A nanobody against a halobacterial winged helix protein

The starting design is a 126-residue nanobody that sits against a winged helix DNA-binding protein from Halobacteria, using all three CDR loops and part of its framework. Every structure and outcome here is a computed prediction, untested by experiment.

The target sequence: MGKIEEDASFVVRSRHRVRVLNVLSERNAIPAGIKNETGQEYSRITEALSSLEERGLVRLLVDEDTKRGRLYGVTDRGEDVYEYLRENGMM

The starting nanobody, numbered sequentially: QVQLQESGGGLVQPGGSLRLSCAASGFTFSKHIMYWVRQAPEKGLEWVSTIDSRRGESYYKDSVKGRFTVSRDNAKNTLYLQMNSLKPEDAAQYYCAKDGGSGTSGSGFESANLYRGQGTQVTVSS

A model of the two together, with the target as the first chain:
């Protein structure tokens, strides 16, 4: 299994990861914005963000001390995984 | 393999300007989120600015917002930081940085999670 397929499998094992990645593929967002769009519980969102970031699919864009909060964005690798999931009907 | 080389630092008076450059090689520059960080004597590494790869959006530490501008030239594999209205508190060693990869605990700007160059010194005389 290639690296993108492994990352895609990782993402789809949690619908919370799928939903978070979908939001971030469209716009940079803080967890509150992701909650407003997805309706997911905050703890599930933060768990998904942490695991996606550990895998290199999303990244914190600003220092957490800013008034903006913890703004996240999708990486190019995360976008490639998102496109793979869409192309293969896995989301 | 990844190489980042900062330049353009120097000594300026308060209110002065400097333009820092960062030459990048060993990775696909245009596909990576890039950062500027700095370290003053007796302080830890401090985030200054981010420029994303997908949308060209830029983000700044509040204390430098409106004075500093990050930009990138993907054709030249070069990251820039234009620093205007420099203050004594901006004096530091400045580094450009990219993510070092997955597998660490940090979503922060810790040195363990970033590839950075050797830096370039900015000194602001009062």
């Amino acid at each position: 299994m290639g690296k993108i397929e492994e990352d895609a499998s990782f993402v789809v094992r949690s619908r919370h990861r799928v939903r978070v990645l979908n939001v971030l593929s469209e716009r940079n967002a803080i967890p509150a914005g992701i909650k407003n769009e997805t309706g997911q519980e905050y703890s599930r969102i933060t768990e998904a963000l942490s695991s996606l970031e550990e895998r290199g699919l999303v990244r914190l864009l600003v220092d957490e001390d800013t008034k903006r909060g913890r703004l996240y964005g999708v990486t190019d690798r995360g976008e490639d995984v998102y496109e793979y999931l869409r192309e293969n009907g896995m989301m | 393999q990844v190489q980042l080389q900062e330049s353009g630092g120097g000594l300026v008076q308060p209110g002065g300007s400097l333009r820092l450059s960062c030459a990048a090689s060993g990775f696909t520059f245009s596909k990576h989120i890039m950062y500027w960080v700095r370290q003053a004597p007796e302080k830890g590494l401090e985030w200054v600015s981010t420029i994303d790869s997908r949308r060209g959006e830029s983000y700044y530490k509040d204390s430098v917002k409106g004075r500093f501008t990050v930009s990138r030239d993907n054709a030249k594999n070069t990251l820039y930081l234009q620093m205007n209205s420099l203050k004594p508190e901006d004096a530091a060693q400045y580094y450009c940085a990219k993510d070092g990869g997955s597998g660490t605990s940090g979503s922060g700007f810790e040195s363990a999670n970033l590839y950075r160059g050797q830096g370039t010194q900015v000194t602001v005389s009062s």

Binder Ile33, Trp47, Thr50, Tyr59 and Phe109 gather around a target strand containing Leu60, Leu61 and Val62. Beside this hydrophobic patch, binder Arg54 forms a salt bridge with target Glu79, and binder Asp99 with target Arg59. Each mutant is built on the best design so far, the parent.

1. Is p.Lys31Tyr with p.Phe109Met better, worse or a tie? Far worse, by prediction. In the parent, binder Lys31 rests against target Asp76, and binder Phe109 covers the hydrophobic strand. The mutant has no reliable placement. Flexible methionine may replace the ring poorly, but either mutation could be responsible.

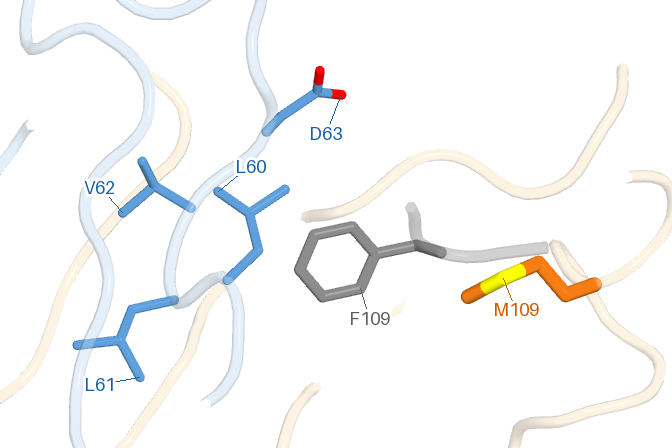
Binder p.Phe109Met overlaid on the parent's pose beside target Leu60 to Asp63, with the old side chain gray, the new one orange and target residues blue. These views use one predicted model apiece and draw its polar contacts as dashes; a bond that most other predictions lack is treated as absent in the text.

2. Does p.Arg54His with p.Tyr59Trp retain less affinity than the parent? Yes, far less is predicted. Binder Arg54 paired with target Glu79, while binder Tyr59 hydrogen-bonded to target Asn28. No convincing complex emerges, perhaps because histidine lacks arginine's reach and dependable charge, or because tryptophan is too bulky.

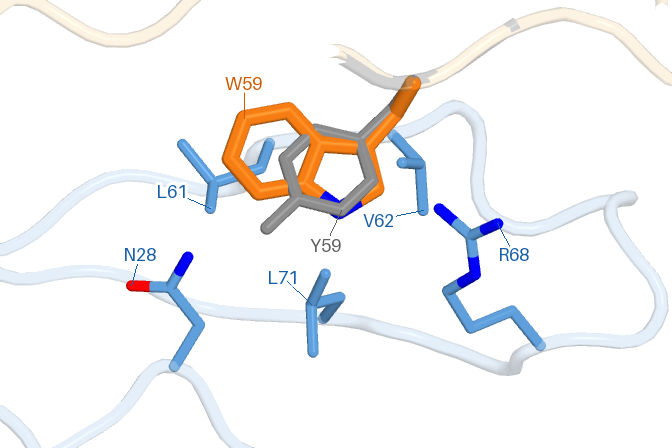
Binder p.Tyr59Trp on the parent's pose, near target Asn28, Val62 and Leu71.

3. Do p.Tyr59Thr and p.Phe109Leu cost us any binding? Yes, the predicted loss is large. Both original rings touched target Val62. Shrinking them together may leave too little cover for the strand, though the mutant's position is too uncertain to tell.

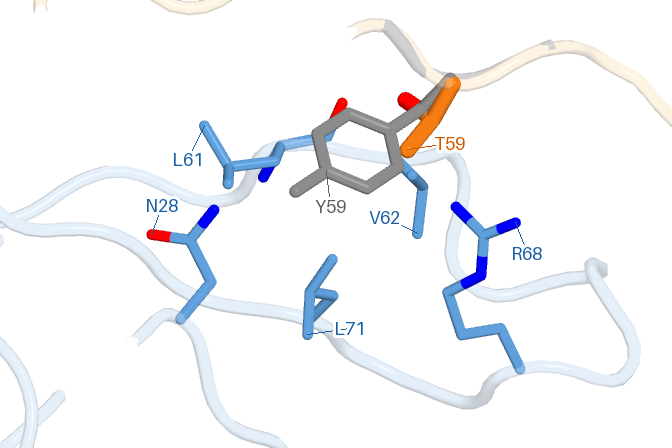
Binder p.Tyr59Thr on the parent's pose, near target Asn28, Leu61 and Val62.

4. Is p.Lys31His with p.Tyr35Glu deleterious? Yes, severely so in the model. Binder Lys31 met target Asp76, and binder Tyr35 only grazed target Arg59, Leu60 and Leu61. The mutant finds no settled pose; burying a charge beside those leucines could be costly.

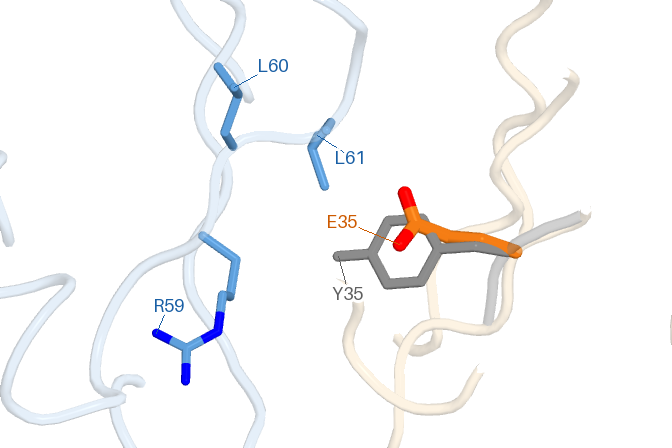
Binder p.Tyr35Glu on the parent's pose, beside target Arg59, Leu60 and Leu61.

5. How does p.Lys31Arg with p.Arg55Val rank? It is predicted to be far worse. Position 31 keeps its charge, but valine cannot reproduce binder Arg55's hydrogen bonds to target Asn28 and the backbone of Ser25 and Glu26. That may be why the mutant cannot be placed reliably.

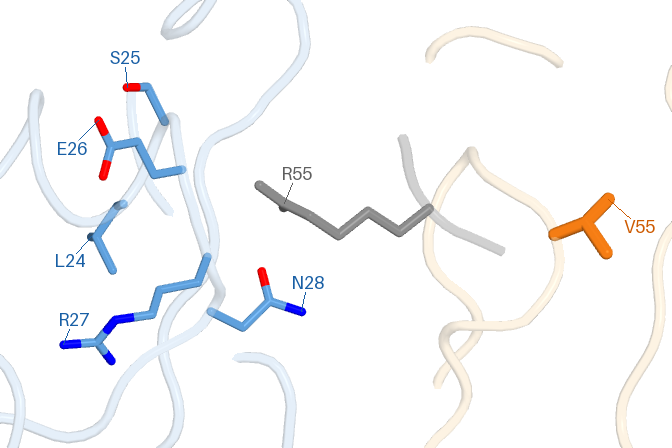
Binder p.Arg55Val on the parent's pose, along target Leu24 to Asn28.

6. Does p.Asp99Gly with p.Gly101Tyr hold less affinity? Yes, much less is expected. Glycine removes the charge that paired with target Arg59, and tyrosine adds bulk where binder Gly101 just brushed that residue. Either could disturb CDR3, and no trustworthy pose results.

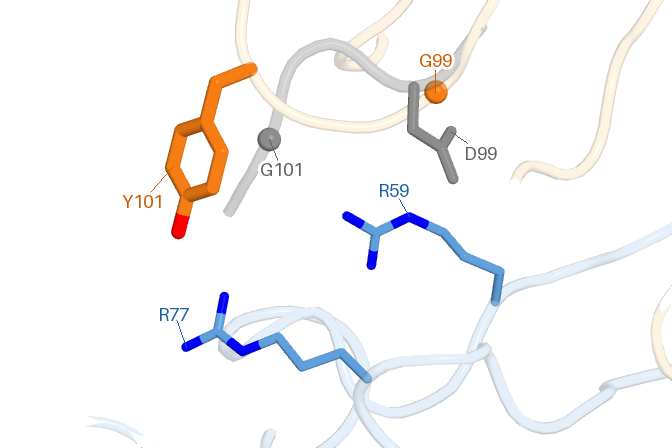
Binder p.Asp99Gly and p.Gly101Tyr on the parent's pose, near target Arg59 and Arg77.

7. Is there a cost to p.Asp52Thr with p.Ser102Tyr? No, predicted binding improves. Binder position 52 trades a hydrogen bond to target Asn28 for packing against target Leu61, which suits threonine's methyl group. Binder Tyr102 reaches target Lys3, Arg55 and Arg77, where serine hardly made contact. These gains seem to outweigh some contacts lost by the CDR2 arginines, and both mutations carry forward.

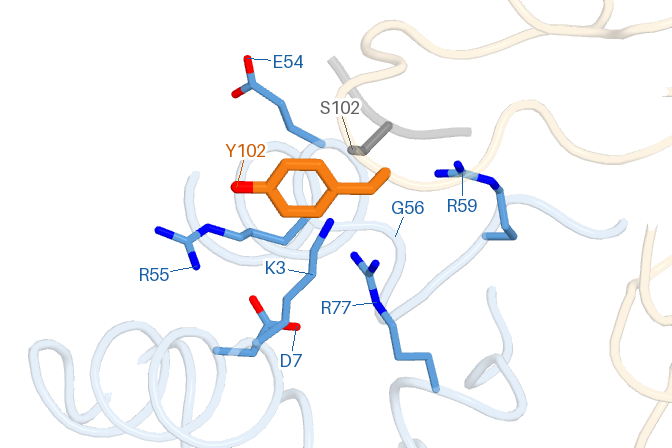
Binder p.Ser102Tyr among target Lys3, Arg55 and Arg77.

8. Is p.Ile33Val with p.Tyr35Asp harmful to binding? Yes, the predicted harm is large. In the new parent, binder Ile33 lies against target Arg59 and Leu61, and binder Tyr35 hydrogen-bonds to the target's Leu60 backbone. The mutant lacks a credible pose, possibly because the shorter side chains cannot reach the strand.

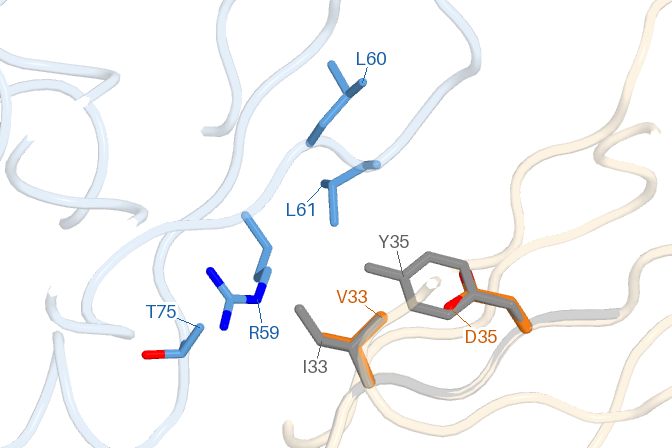
Binder p.Ile33Val and p.Tyr35Asp on the parent's pose, beside target Arg59 to Leu61 and Thr75.

9. Is p.Thr52Ala with p.Ser107Glu a gain, a loss or a tie? A large predicted loss. Binder Thr52 touched target Leu61, and binder Ser107 hydrogen-bonded to target Arg70. Glutamate might seem a natural partner for arginine, yet no dependable complex forms; it may not fit where serine did.

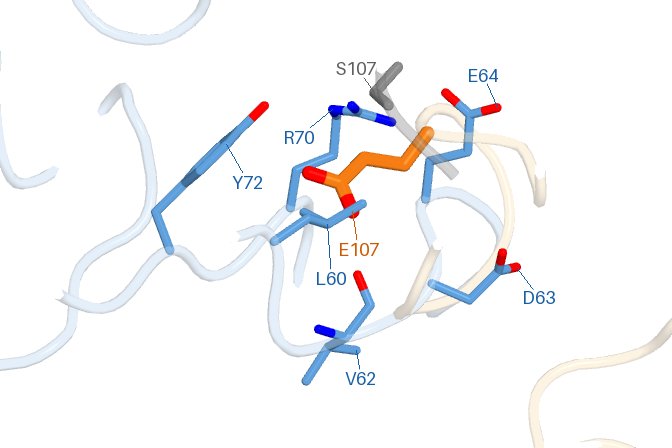
Binder p.Ser107Glu on the parent's pose, near target Asp63, Glu64 and Arg70.

10. Does p.Thr52Ala with p.Asp99Glu retain less affinity? Yes, modelled affinity falls. Binder Glu99 makes a salt bridge with target Arg59 and adds contact with target Thr75, but binder Ala52 loses touch with target Leu61. That lost packing is a plausible cause, though it is not isolated.

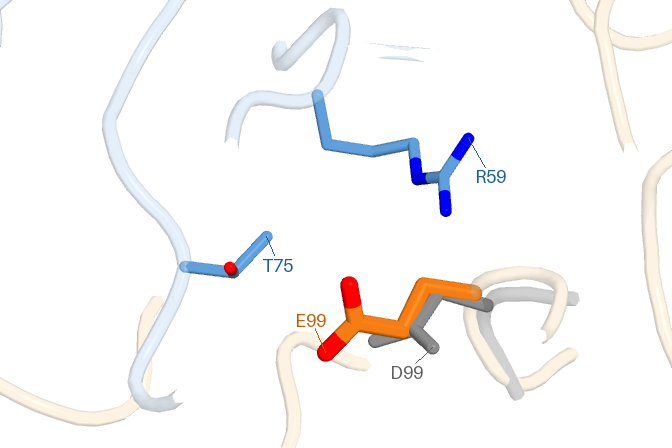
Binder p.Asp99Glu beside target Arg59 and Thr75.

11. Do we give up binding with p.Ser53Gly and p.Gly106Ala? No, the model predicts a gain. Binder position 53 loses its hydrogen bond to target Asp76, position 106 still only skims target Glu53, and binder Lys31 and Thr52 lose packing. The contacts do not explain the improvement. This mutant becomes the parent.

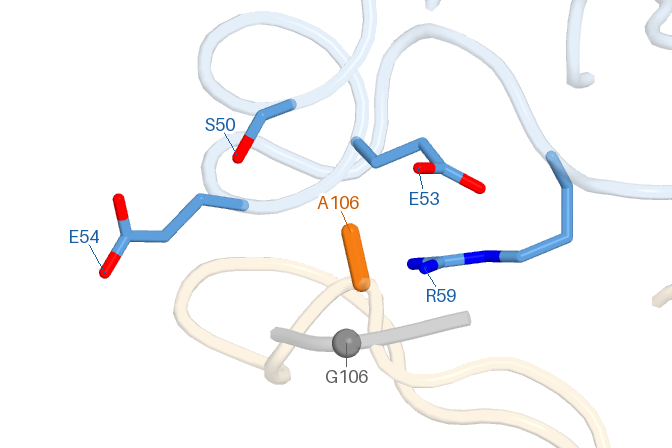
Binder p.Gly106Ala near target Ser50, Glu53 and Glu54.

12. Is p.Tyr59Leu with p.Tyr102Trp deleterious? No, it is predicted to be advantageous. Binder Leu59 gives up target Asn28 and Leu71 but keeps Leu61 and Val62, good company for an aliphatic side chain. Binder Trp102 makes no lasting contact, where the parent's tyrosine made only faint ones, and binder Ile33 gains target Thr75. Both mutations are kept, with the credit unresolved.

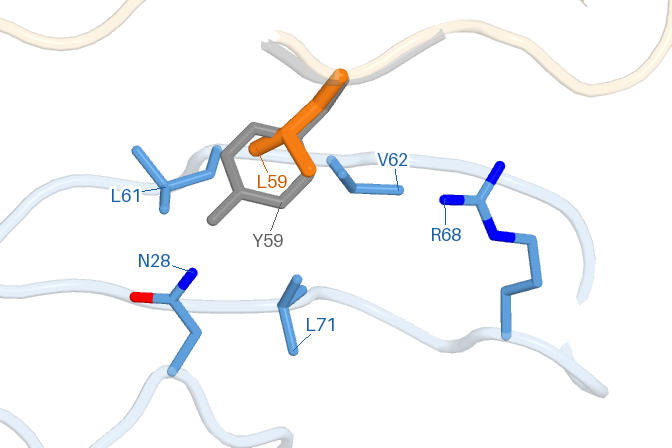
Binder p.Tyr59Leu beside target Asn28, Leu61 and Val62.

13. Where does p.Glu57Val with p.Thr104Val stand against the parent? It is predicted to be worse. Binder position 57 loses its hydrogen bond to target Asn28, while position 104 remains at the fringe of target Glu53. The missing polar contact seems the likelier cause.

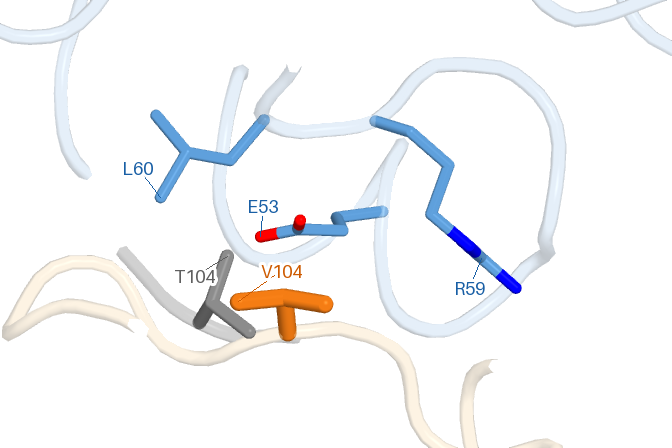
Binder p.Thr104Val near target Glu53, Arg59 and Leu60.

14. Does p.Thr52Trp with p.Ala106Tyr leave less affinity? Yes, far less in the prediction. Binder Thr52 had grazed target Leu61, and Ala106's backbone bonded to target Arg70. Now the tryptophan meets target Asn28, Leu61 and Val74, and the tyrosine meets Leu61 and Val62, but in a different pose. The rings may be too large for the parent's arrangement.

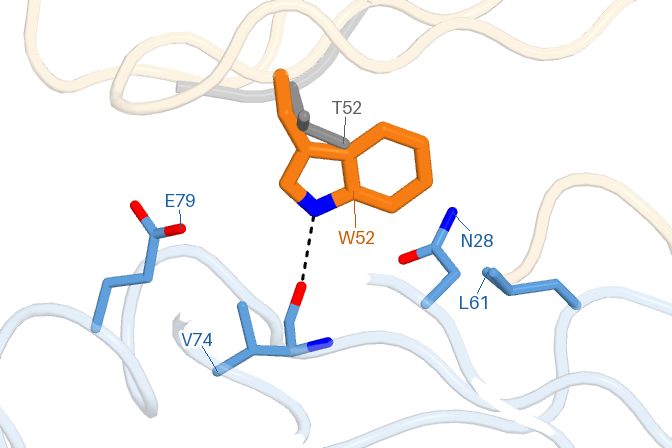
Binder p.Thr52Trp near target Asn28, Leu61 and Val74, with the parent laid onto the new pose.

15. Do the reversions p.Leu59Tyr and p.Ala106Gly cost anything? Yes, predicted binding is lost. Binder Tyr59 regains its bond to target Asn28, but binder Glu57 loses its own, and binder Arg55 lets go of target Ser25. Binder Gly106 keeps the backbone bond to target Arg70. Tyrosine may disturb its neighbours, or glycine may loosen CDR3.

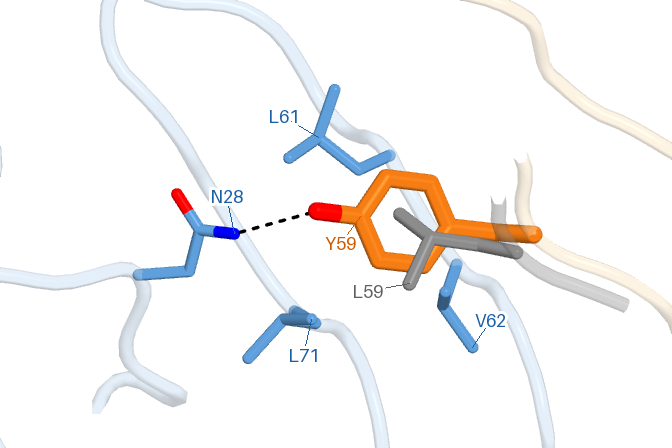
Binder p.Leu59Tyr beside target Asn28, Leu61 and Val62.

16. Is p.Arg54His with p.Gly101Glu damaging? Yes, heavily, as modelled. In the parent, binder Arg54 bonds to target Asp76 and forms salt bridges with Glu79 and Asp80, while binder Gly101 has no stable contact. The mutant has no clear placement. As in the earlier histidine mutant, losing positive charge beside this acidic helix is a likely contributor.

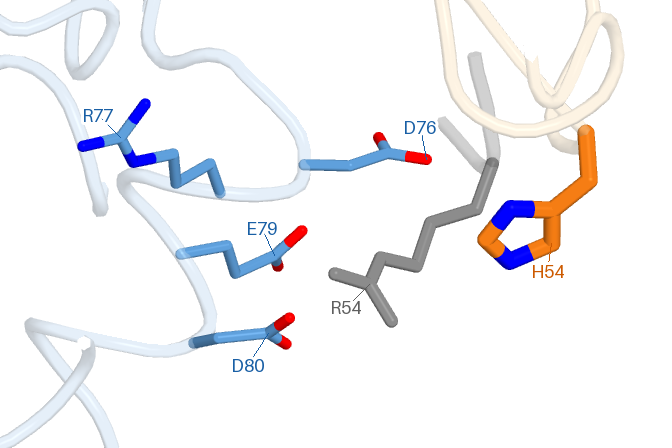
Binder p.Arg54His on the parent's pose, facing target Asp76, Glu79 and Asp80.

The best design is mutant 12, which carries p.Asp52Thr, p.Ser53Gly, p.Tyr59Leu, p.Ser102Trp and p.Gly106Ala relative to the start. It is predicted to be far better than the starting nanobody, with a confidently modelled interface.

Its sequence: QVQLQESGGGLVQPGGSLRLSCAASGFTFSKHIMYWVRQAPEKGLEWVSTITGRRGESLYKDSVKGRFTVSRDNAKNTLYLQMNSLKPEDAAQYYCAKDGGWGTSASGFESANLYRGQGTQVTVSS

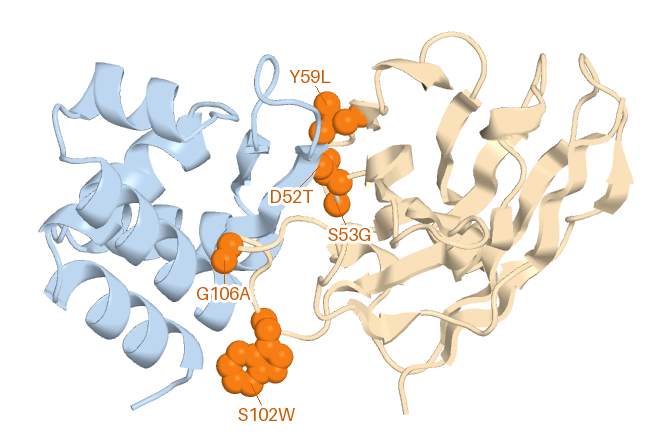
The final complex, with the target pale blue, the binder pale orange and side chains that differ from the start as orange spheres.

What does this target want? Mutations always come in pairs here, so single-position preferences are inferences. The predictions favor hydrophobic cover for the target's Leu60 to Val62 stretch, supplied by binder Ile33, Trp47, Leu59 and Phe109, with Tyr35 and Thr50 hydrogen-bonding to its backbone.

Around that core, they favor matched polar partners: binder Arg54 and Arg55 at the acidic helix bearing target Glu79, binder Asp99 at target Arg59, and binder Glu57 at target Asn28. Framework Lys61 and Asp62 add salt bridges to target Glu64 and Arg68. The favored binder keeps small residues at 52, 53 and 106, and an aromatic at 102 whose role is unclear.

The predictions argue against acids at binder position 35, large rings at 52 and 106 together, and giving up Phe109 or the CDR2 arginines. Extra contacts alone do not guarantee better predicted binding.